Shaping a nanobody against ribonuclease VapC

A phenylalanine on one of the helices of ribonuclease VapC, from Pseudomonadota, is the landmark of this binding site. Leucines and alanines surround it, with acidic residues along one edge and an arginine at another. The binder is a nanobody, numbered sequentially along its chain rather than by an antibody scheme. All structures and outcomes here are computed, and none has been tested by experiment.

Target sequence: MIAADASSLSSFLAGEEGDDVEKLADALAQDLLRLPPVVVTEILTDPRIGKLAADRIGAIQLLDIEAGYWRRAGETRATLRRRGLKANVADALIAQSCIDHGVALITRDHDFRHFAKHCGLKLA

Starting nanobody: EVQLVESGGGLVQAGGSLGLSCSASGLIDLIRFMGWYRQAPGKQREFVARISRDGTTKYADTVKGRFTISRDNAKNTVYLQMNSLKPEDTAVYYCSSFFTTLYIYWGQGTLVTVSS

Backbone model:
């Protein structure tokens, strides 16, 4: 299994190139892509998204929320905040989904590097 | 949705060459890129090559330098030229198309057999 955030999904939908787009393509072809639940909300927030893309995003299997997830995500975010590092709530929720399931994250958002360094997030 | 039709498979001796083609029809405006995967008996499907709408290509390490992917945008057709073929290249080759909407479509597959 492998996960992706909204930055890489949006780039794919926009026709952009990059290592993350290539990893996304391979994950889709092998049926390995799973989404953190909050990523679905983030990507569907774009009012310009077409019905086909919206339906496809809604059909991708999610990384299930496990017992204690919400508290762990808060603690994960607090770890970075104590170090004075940028850590918004949505990124902490995404990182925690990946950490809880032991899956790597496909992203082009550099802010996830802090979660990788300090919180056990694997980057793809 | 899109329909994919592969052709060009067959039997070839090691060291030989073979060309595959794949024509797309239907909702072709949504195709982000097209490519080839292959599956040998008892193995998982593996990436071979892909080409984006703008002509950017990517290859698996196992085929770099021997295989060339190309695209005729006017015909919505993708070609895979396979040179210096090895018995290990024996597989069913599947054409794939990736939509900008994250949908993937697959052809029926064409068998390539490389004899020693």
């Amino acid at each position: 299994m492998i996960a992706a955030d909204a930055s890489s999904l949006s780039s794919f939908l926009a026709g952009e190139e990059g290592d993350d787009v290539e990893k996304l393509a391979d994950a889709l072809a092998q049926d390995l892509l799973r989404l953190p639940p909050v990523v679905v909300t983030e990507i569907l927030t774009d009012p310009r998204i077409g019905k086909l893309a919206a339906d496809r995003i809604g059909a991708i299997q999610l990384l299930d929320i496990e017992a204690g997830y919400w508290r762990r995500a808060g603690e994960t975010r607090a770890t970075l905040r104590r170090r004075g590092l940028k850590a918004n709530v949505a990124d902490a929720l995404i990182a925690q989904s990946c950490i809880d399931h032991g899956v790597a994250l496909i992203t082009r958002d550099h802010d996830f590097r802090h979660f990788a360094k300090h919180c056990g997030l694997k980057l793809a | 949705e899109v329909q994919l039709v592969e052709s060009g498979g067959g039997l070839v001796q090691a060291g030989g060459s073979l060309g595959l083609s794949c024509s797309a029809s239907g909702l072709i405006d949504l195709i982000r890129f097209m490519g080839w995967y292959r599956q040998a008996p008892g193995k998982q499907r593996e990436f071979v090559a892909r080409i984006s709408r703008d002509g950017t290509t990517k290859y698996a390490d196992t085929v770099k330098g021997r295989f060339t992917i190309s695209r005729d945008n006017a015909k919505n057709t993708v070609y895979l030229q396979m040179n210096s073929l090895k018995p290990e290249d024996t597989a069913v080759y599947y054409c794939s198309s990736f939509f900008t909407t994250l949908y993937i479509y697959w052809g029926q597959g064409t068998l390539v057999t490389v004899s020693s």

That landmark is target Phe12. At the start, the nanobody's CDR1 lies against it, CDR2 faces target Glu17, Glu22 and Asp26, and CDR3 reaches across to target Leu52 and Arg56. Each step makes substitutions in the best design so far, the parent, and is compared with it.

The first step combines Arg50Tyr in CDR2 with Thr101Asn in CDR3. Arg50 forms a salt bridge with target Asp26, and Thr101 rests against target Leu52 and Ala53. The variant is expected to be a weaker binder and is dropped. Asn101 keeps the threonine's partners, while Tyr50 hydrogen bonds to target Glu22 instead of pairing with Asp26. The lost charge pair is a plausible cause, though neither substitution is isolated.

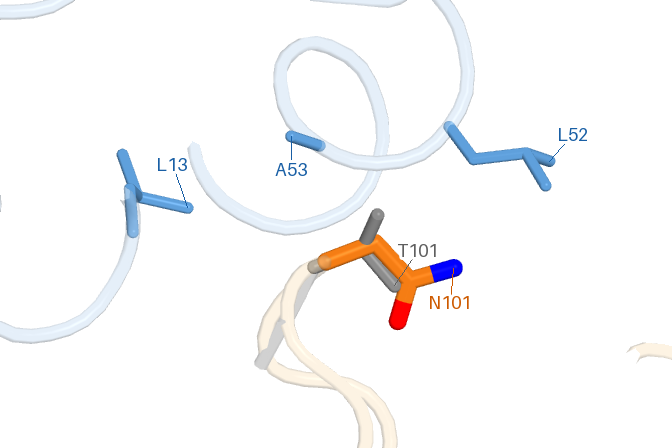
Thr101Asn near target Leu13, Leu52 and Ala53, with the old side chain gray, the new one orange and target residues blue. Each close-up shows one of several predicted models, with close polar atoms joined by dashes; the text counts only contacts that most of the models share.

Next come Ser52Asn in CDR2, where serine grazes target Glu17, and Phe98Met in CDR3, where the ring lies on target Ala25 and Ala29. Predicted binding is about the same, so the parent stays. Asn52 hydrogen bonds to Glu17, and Met98 contacts target Phe12, Ala25 and Leu28. Losses elsewhere, including the backbone hydrogen bond from framework Arg45 to target Gln30, may offset these gains.

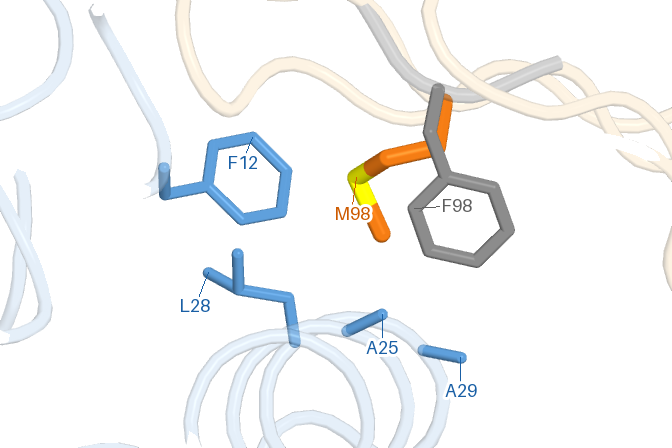
Phe98Met with target Phe12, Ala25, Leu28 and Ala29.

Asp54Gly removes a CDR2 negative charge close to target Glu17, and Thr100Val alters a CDR3 residue that only brushes target Phe12 and Leu13. The pair is computed to be neutral and is not kept. Gly54 has no stable contact, Val100 stays peripheral, and nearby salt bridges reshuffle. Removing the like charge apparently buys little in this combination.

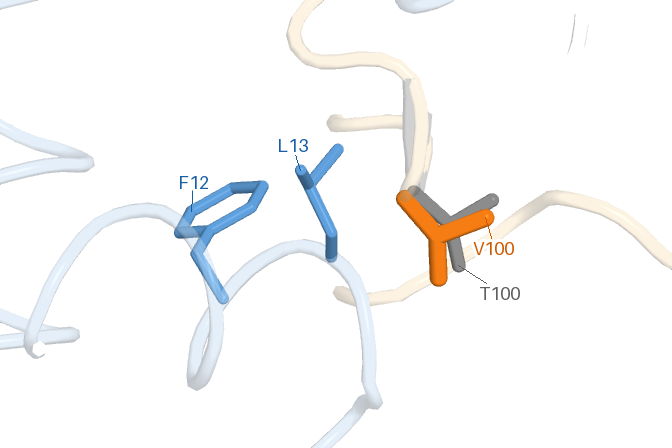
Thr100Val beside target Phe12 and Leu13.

Arg50Tyr returns, again replacing the partner of target Asp26, now with Phe99Val at a CDR3 position that hardly meets target Phe12. By the model, this variant is less likely to bind, and it is discarded. Tyr50 again goes to target Glu22, and Val99 remains marginal. Two setbacks sharing one substitution suggest that this acidic patch prefers a positive charge.

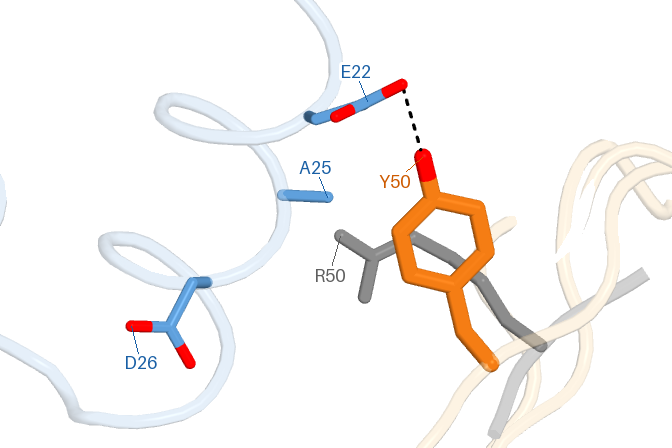
Arg50Tyr with target Glu22, Ala25 and Asp26.

The following step pairs Arg32Phe in CDR1 with Ile104Val in CDR3. Arg32 lies on target Phe12 and Gly15, hydrogen bonds to the backbone of Phe12 and Glu16, and forms a salt bridge with Glu17. Ile104 touches target Leu28 and Ala29. Together they are predicted to boost binding, and this becomes the parent. Phe32 trades the polar bonds for packing on target Phe12, Gly15 and Val21, Val104 keeps Leu28, and binder Tyr103 gains a hydrogen bond to the backbone of target Leu52. An aromatic ring may suit this nonpolar patch better than a charge that must shed water, but the credit belongs to the pair.

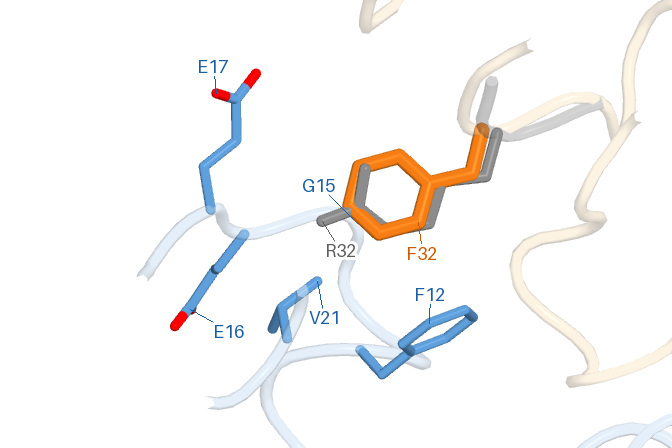
Arg32Phe among target Phe12, Gly15, Glu16, Glu17 and Val21.

Lys58Ile replaces a CDR2 lysine that forms a salt bridge with target Glu22, while Phe98Gly removes the ring over target Ala25 and Ala29. The result is expected to be a much weaker binder and is rejected. The model cannot place it on the target with confidence, so its contacts are unknown. Losing a polar partner for Glu22 and a hydrophobic side chain together may be too much, and glycine could also loosen CDR3.

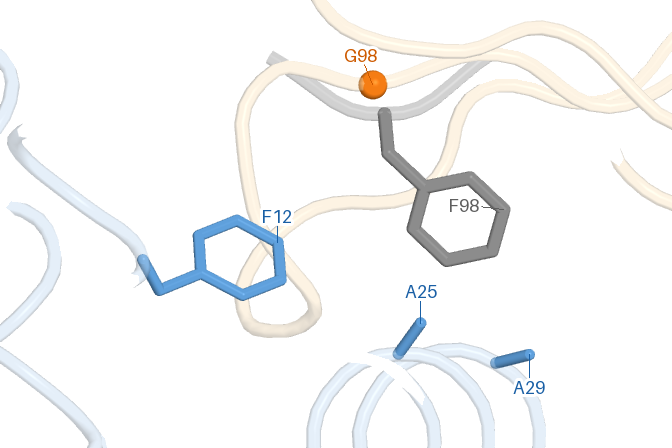
Phe98Gly laid onto the parent's pose, with target Phe12, Ala25 and Ala29.

Arg50Trp is then tried with Thr101Gly, changing the residues that meet target Asp26 and target Leu52 and Ala53, respectively. This is computed to be strongly unfavorable, and the parent stands. Trp50 leans on target Glu22 with no salt bridge, and Gly101 scarcely reaches the surface. Lost charge pairing and lost packing probably both contribute.

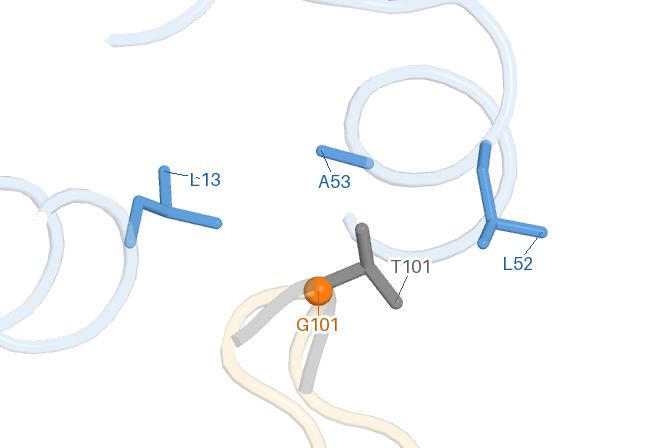
Thr101Gly near target Leu13, Leu52 and Ala53.

Phe33Asn changes a CDR1 ring seated on target Val21 and Ala25, and Phe99Pro changes the light contact with target Phe12. They are predicted to diminish binding sharply and are left behind. Asn33 only skims target Glu22 and Ala25, and Pro99 stays at the margin. A small polar side chain presumably covers this patch poorly, though proline may also strain CDR3.

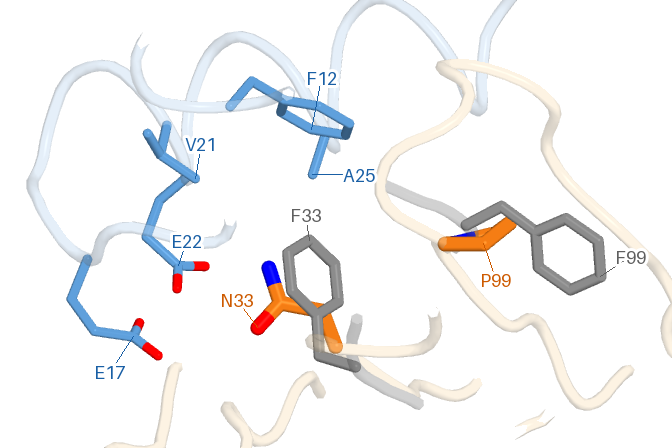
Phe33Asn and Phe99Pro with target Phe12, Glu17, Val21, Glu22 and Ala25.

Tyr103Thr is made alone, at a CDR3 tyrosine that packs against target Leu52 and Arg56 and hydrogen bonds to the Leu52 backbone. The model rates the variant less likely to bind, so tyrosine stays. Thr103 makes only faint contact with Arg56. It retains a hydroxyl, but evidently lacks the ring's reach and packing surface.

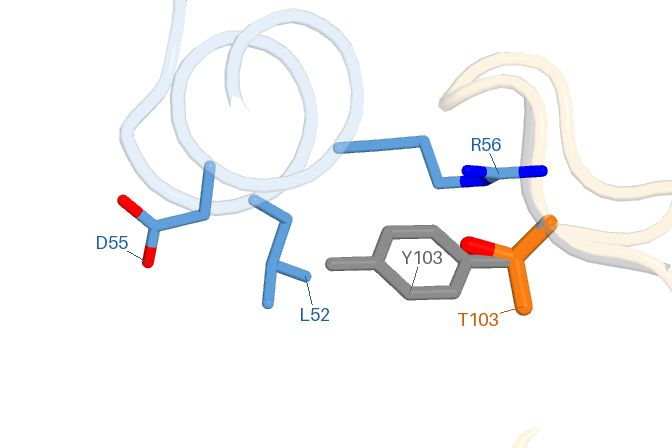
Tyr103Thr with target Leu52, Asp55 and Arg56.

Phe33Gly, also alone, strips away the side chain covering target Val21 and Ala25. A far weaker binder is expected, and it is not adopted. Gly33 has no lasting contact, and hydrogen bonds from binder Arg45 and Tyr103 vanish too. The ring seems to steady the wider interface as well as covering its own patch.

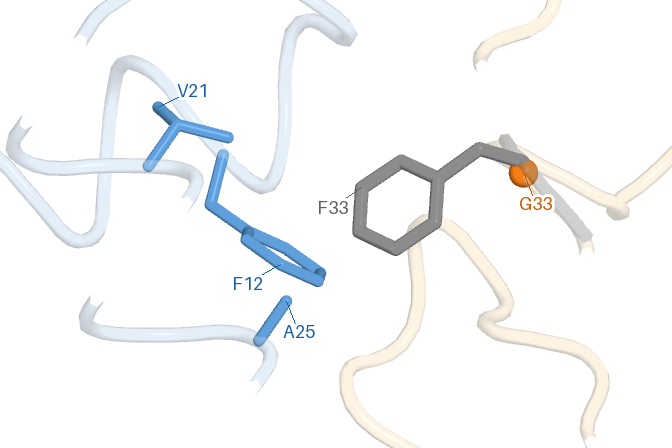
Phe33Gly with target Phe12, Val21 and Ala25.

Arg50Ala, at the salt bridge to target Asp26, comes with Leu102Val in CDR3. Leu102 nestles among target Leu9, Phe12, Leu13, Leu28 and Ile57, and its backbone hydrogen bonds to target Arg56. Binding is predicted to diminish greatly, so both are discarded. Ala50 holds no steady contact, while Val102 keeps the backbone bond but no longer reaches Leu9 or Ile57. Valine looks too short for this pocket, although its cost cannot be separated from that of losing arginine.

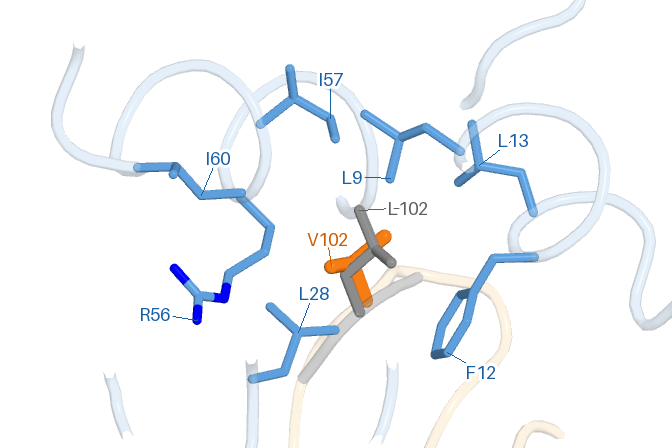
Leu102Val amid target Leu9, Phe12, Leu13, Leu28, Arg56 and Ile57.

Thr101Ser takes a methyl group from the residue against target Leu52 and Ala53. The computed effect is negligible, and the parent is retained. Ser101 keeps both partners while some contacts shift elsewhere, so the methyl appears dispensable.

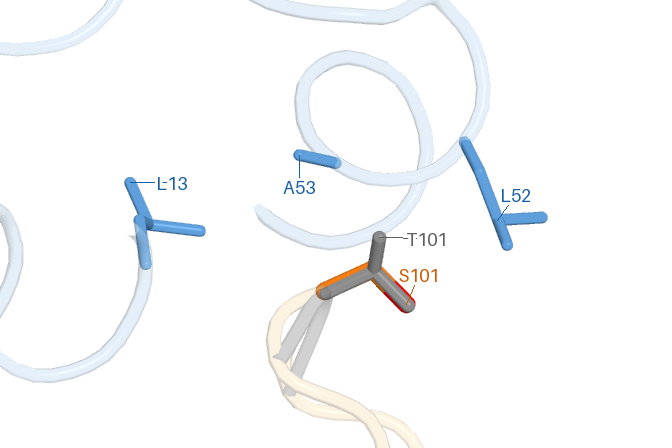
Thr101Ser near target Leu13, Leu52 and Ala53.

Phe33Tyr adds a hydroxyl to the ring on target Val21 and Ala25, and Thr100Asn changes a residue skirting target Phe12, Leu13 and Gly15. The combination is computed to be unfavorable and is set aside. Asn100 gains a hydrogen bond to the Leu13 backbone, but Tyr33 loses Val21, and the bonds from binder Arg45 and Tyr103 disappear. The hydroxyl may displace the ring, though Asn100 could share the blame.

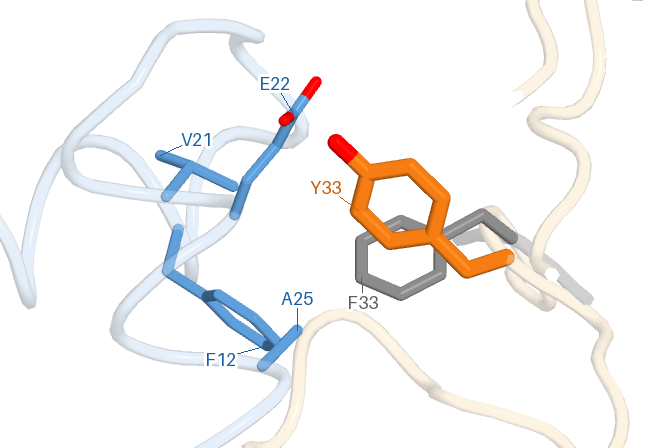
Phe33Tyr with target Phe12, Val21, Glu22 and Ala25.

Lys58Asn changes the lysine paired with target Glu22, alongside Thr100Val at the fringe of target Phe12, Leu13 and Gly15. This variant is expected to be a stronger binder and takes over as parent. Asn58 hydrogen bonds to Glu22, and binder Arg50 now engages the side chain and backbone of Glu22 as well as Asp26. Removing a competing positive charge may free Arg50 to serve both acids. Val100 still makes little contact, but a contribution from it cannot be excluded.

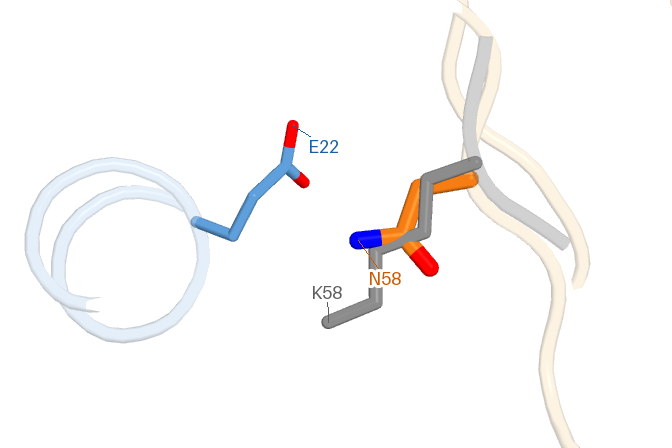
Lys58Asn beside target Glu22.

Phe98Val, on its own, shrinks the side chain lying on target Ala25 and Ala29. By the model, the design is more likely to bind, and it becomes the new parent. Val98 contacts target Phe12 and Leu28. Binder Phe33 gains packing on Phe12 and framework Tyr37 on target Gln30, although Arg45 loses its hydrogen bond. A compact hydrophobe probably lets the surfaces settle together while still filling space that glycine would leave empty.

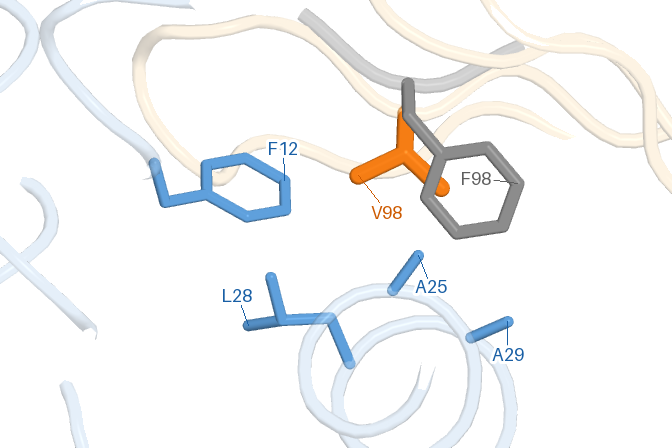
Phe98Val with target Phe12, Ala25, Leu28 and Ala29.

Val100Ala trims the fringe residue near target Phe12, Leu13 and Gly15, and Tyr103Lys replaces the ring on target Leu52 and Arg56. The pair is computed to be highly unfavorable and is not carried forward. Ala100 remains peripheral, while Lys103 loses the tyrosine's contacts and puts a positive charge near Arg56. Repulsion on top of lost packing is the likeliest explanation.

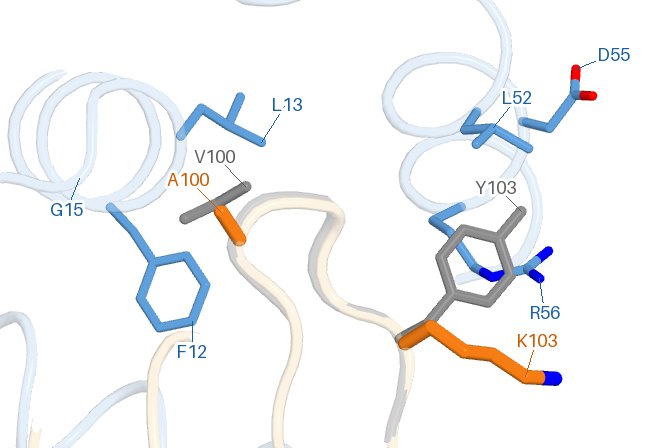
Tyr103Lys and Val100Ala with target Phe12, Leu13, Gly15, Leu52, Asp55 and Arg56.

Ser52Ala removes a hydroxyl that, in this parent, hydrogen bonds to target Glu17. Binding is predicted to be essentially unchanged, so serine stays. Ala52 simply rests against Glu17, suggesting that the hydrogen bond is worth little.

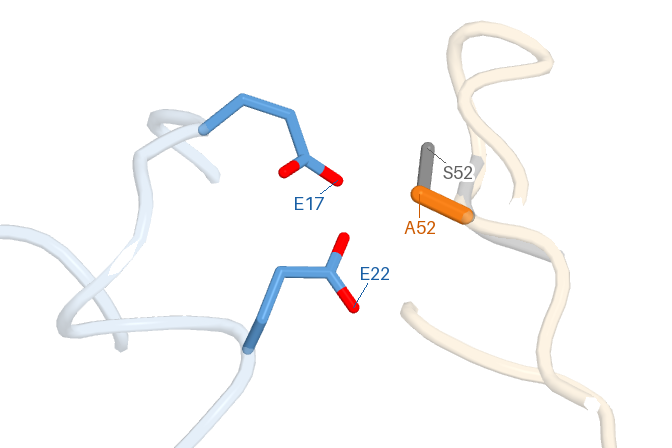
Ser52Ala near target Glu17 and Glu22.

The best design overall carries Arg32Phe, Lys58Asn, Phe98Val, Thr100Val and Ile104Val. It has a confidently modelled interface and is expected to be a much stronger binder than the starting nanobody.

Final nanobody: EVQLVESGGGLVQAGGSLGLSCSASGLIDLIFFMGWYRQAPGKQREFVARISRDGTTNYADTVKGRFTISRDNAKNTVYLQMNSLKPEDTAVYYCSSVFVTLYVYWGQGTLVTVSS

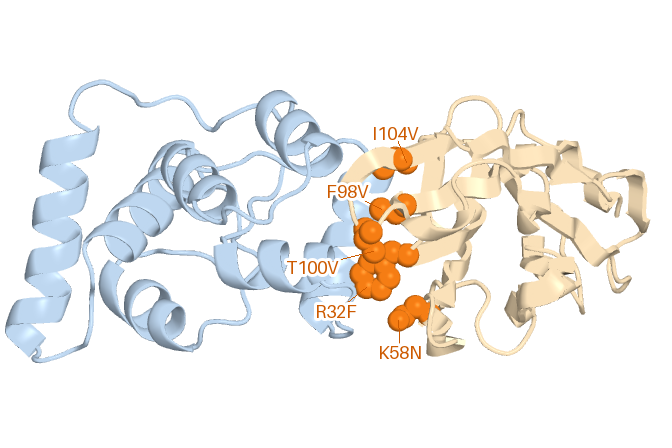
The final complex, with the target pale blue, the binder pale orange and side chains that differ from the start as orange spheres.

For this target, the predictions favor a closely fitted hydrophobic core around its Phe12. On the binder, that means phenylalanines at 32 and 33, a compact valine at 98 and a leucine at 102 long enough to reach target Leu9 and Ile57. At the edges, they favor Arg50 between target Glu22 and Asp26, a neutral polar neighbor at 58, and Tyr103 against target Leu52 and Arg56. The evidence is most direct for binder positions 33, 98 and 103, which were changed singly, while the case for 32, 50, 58 and 102 rests on paired substitutions. Binder position 52 tolerates alanine, and 101 tolerates serine.

The predictions argue against shrinking the binder's Phe33 or making it more polar, shortening Tyr103 or Leu102, replacing Arg50 with an uncharged residue, putting glycine at 98 or 101, and placing a positive charge beside target Arg56.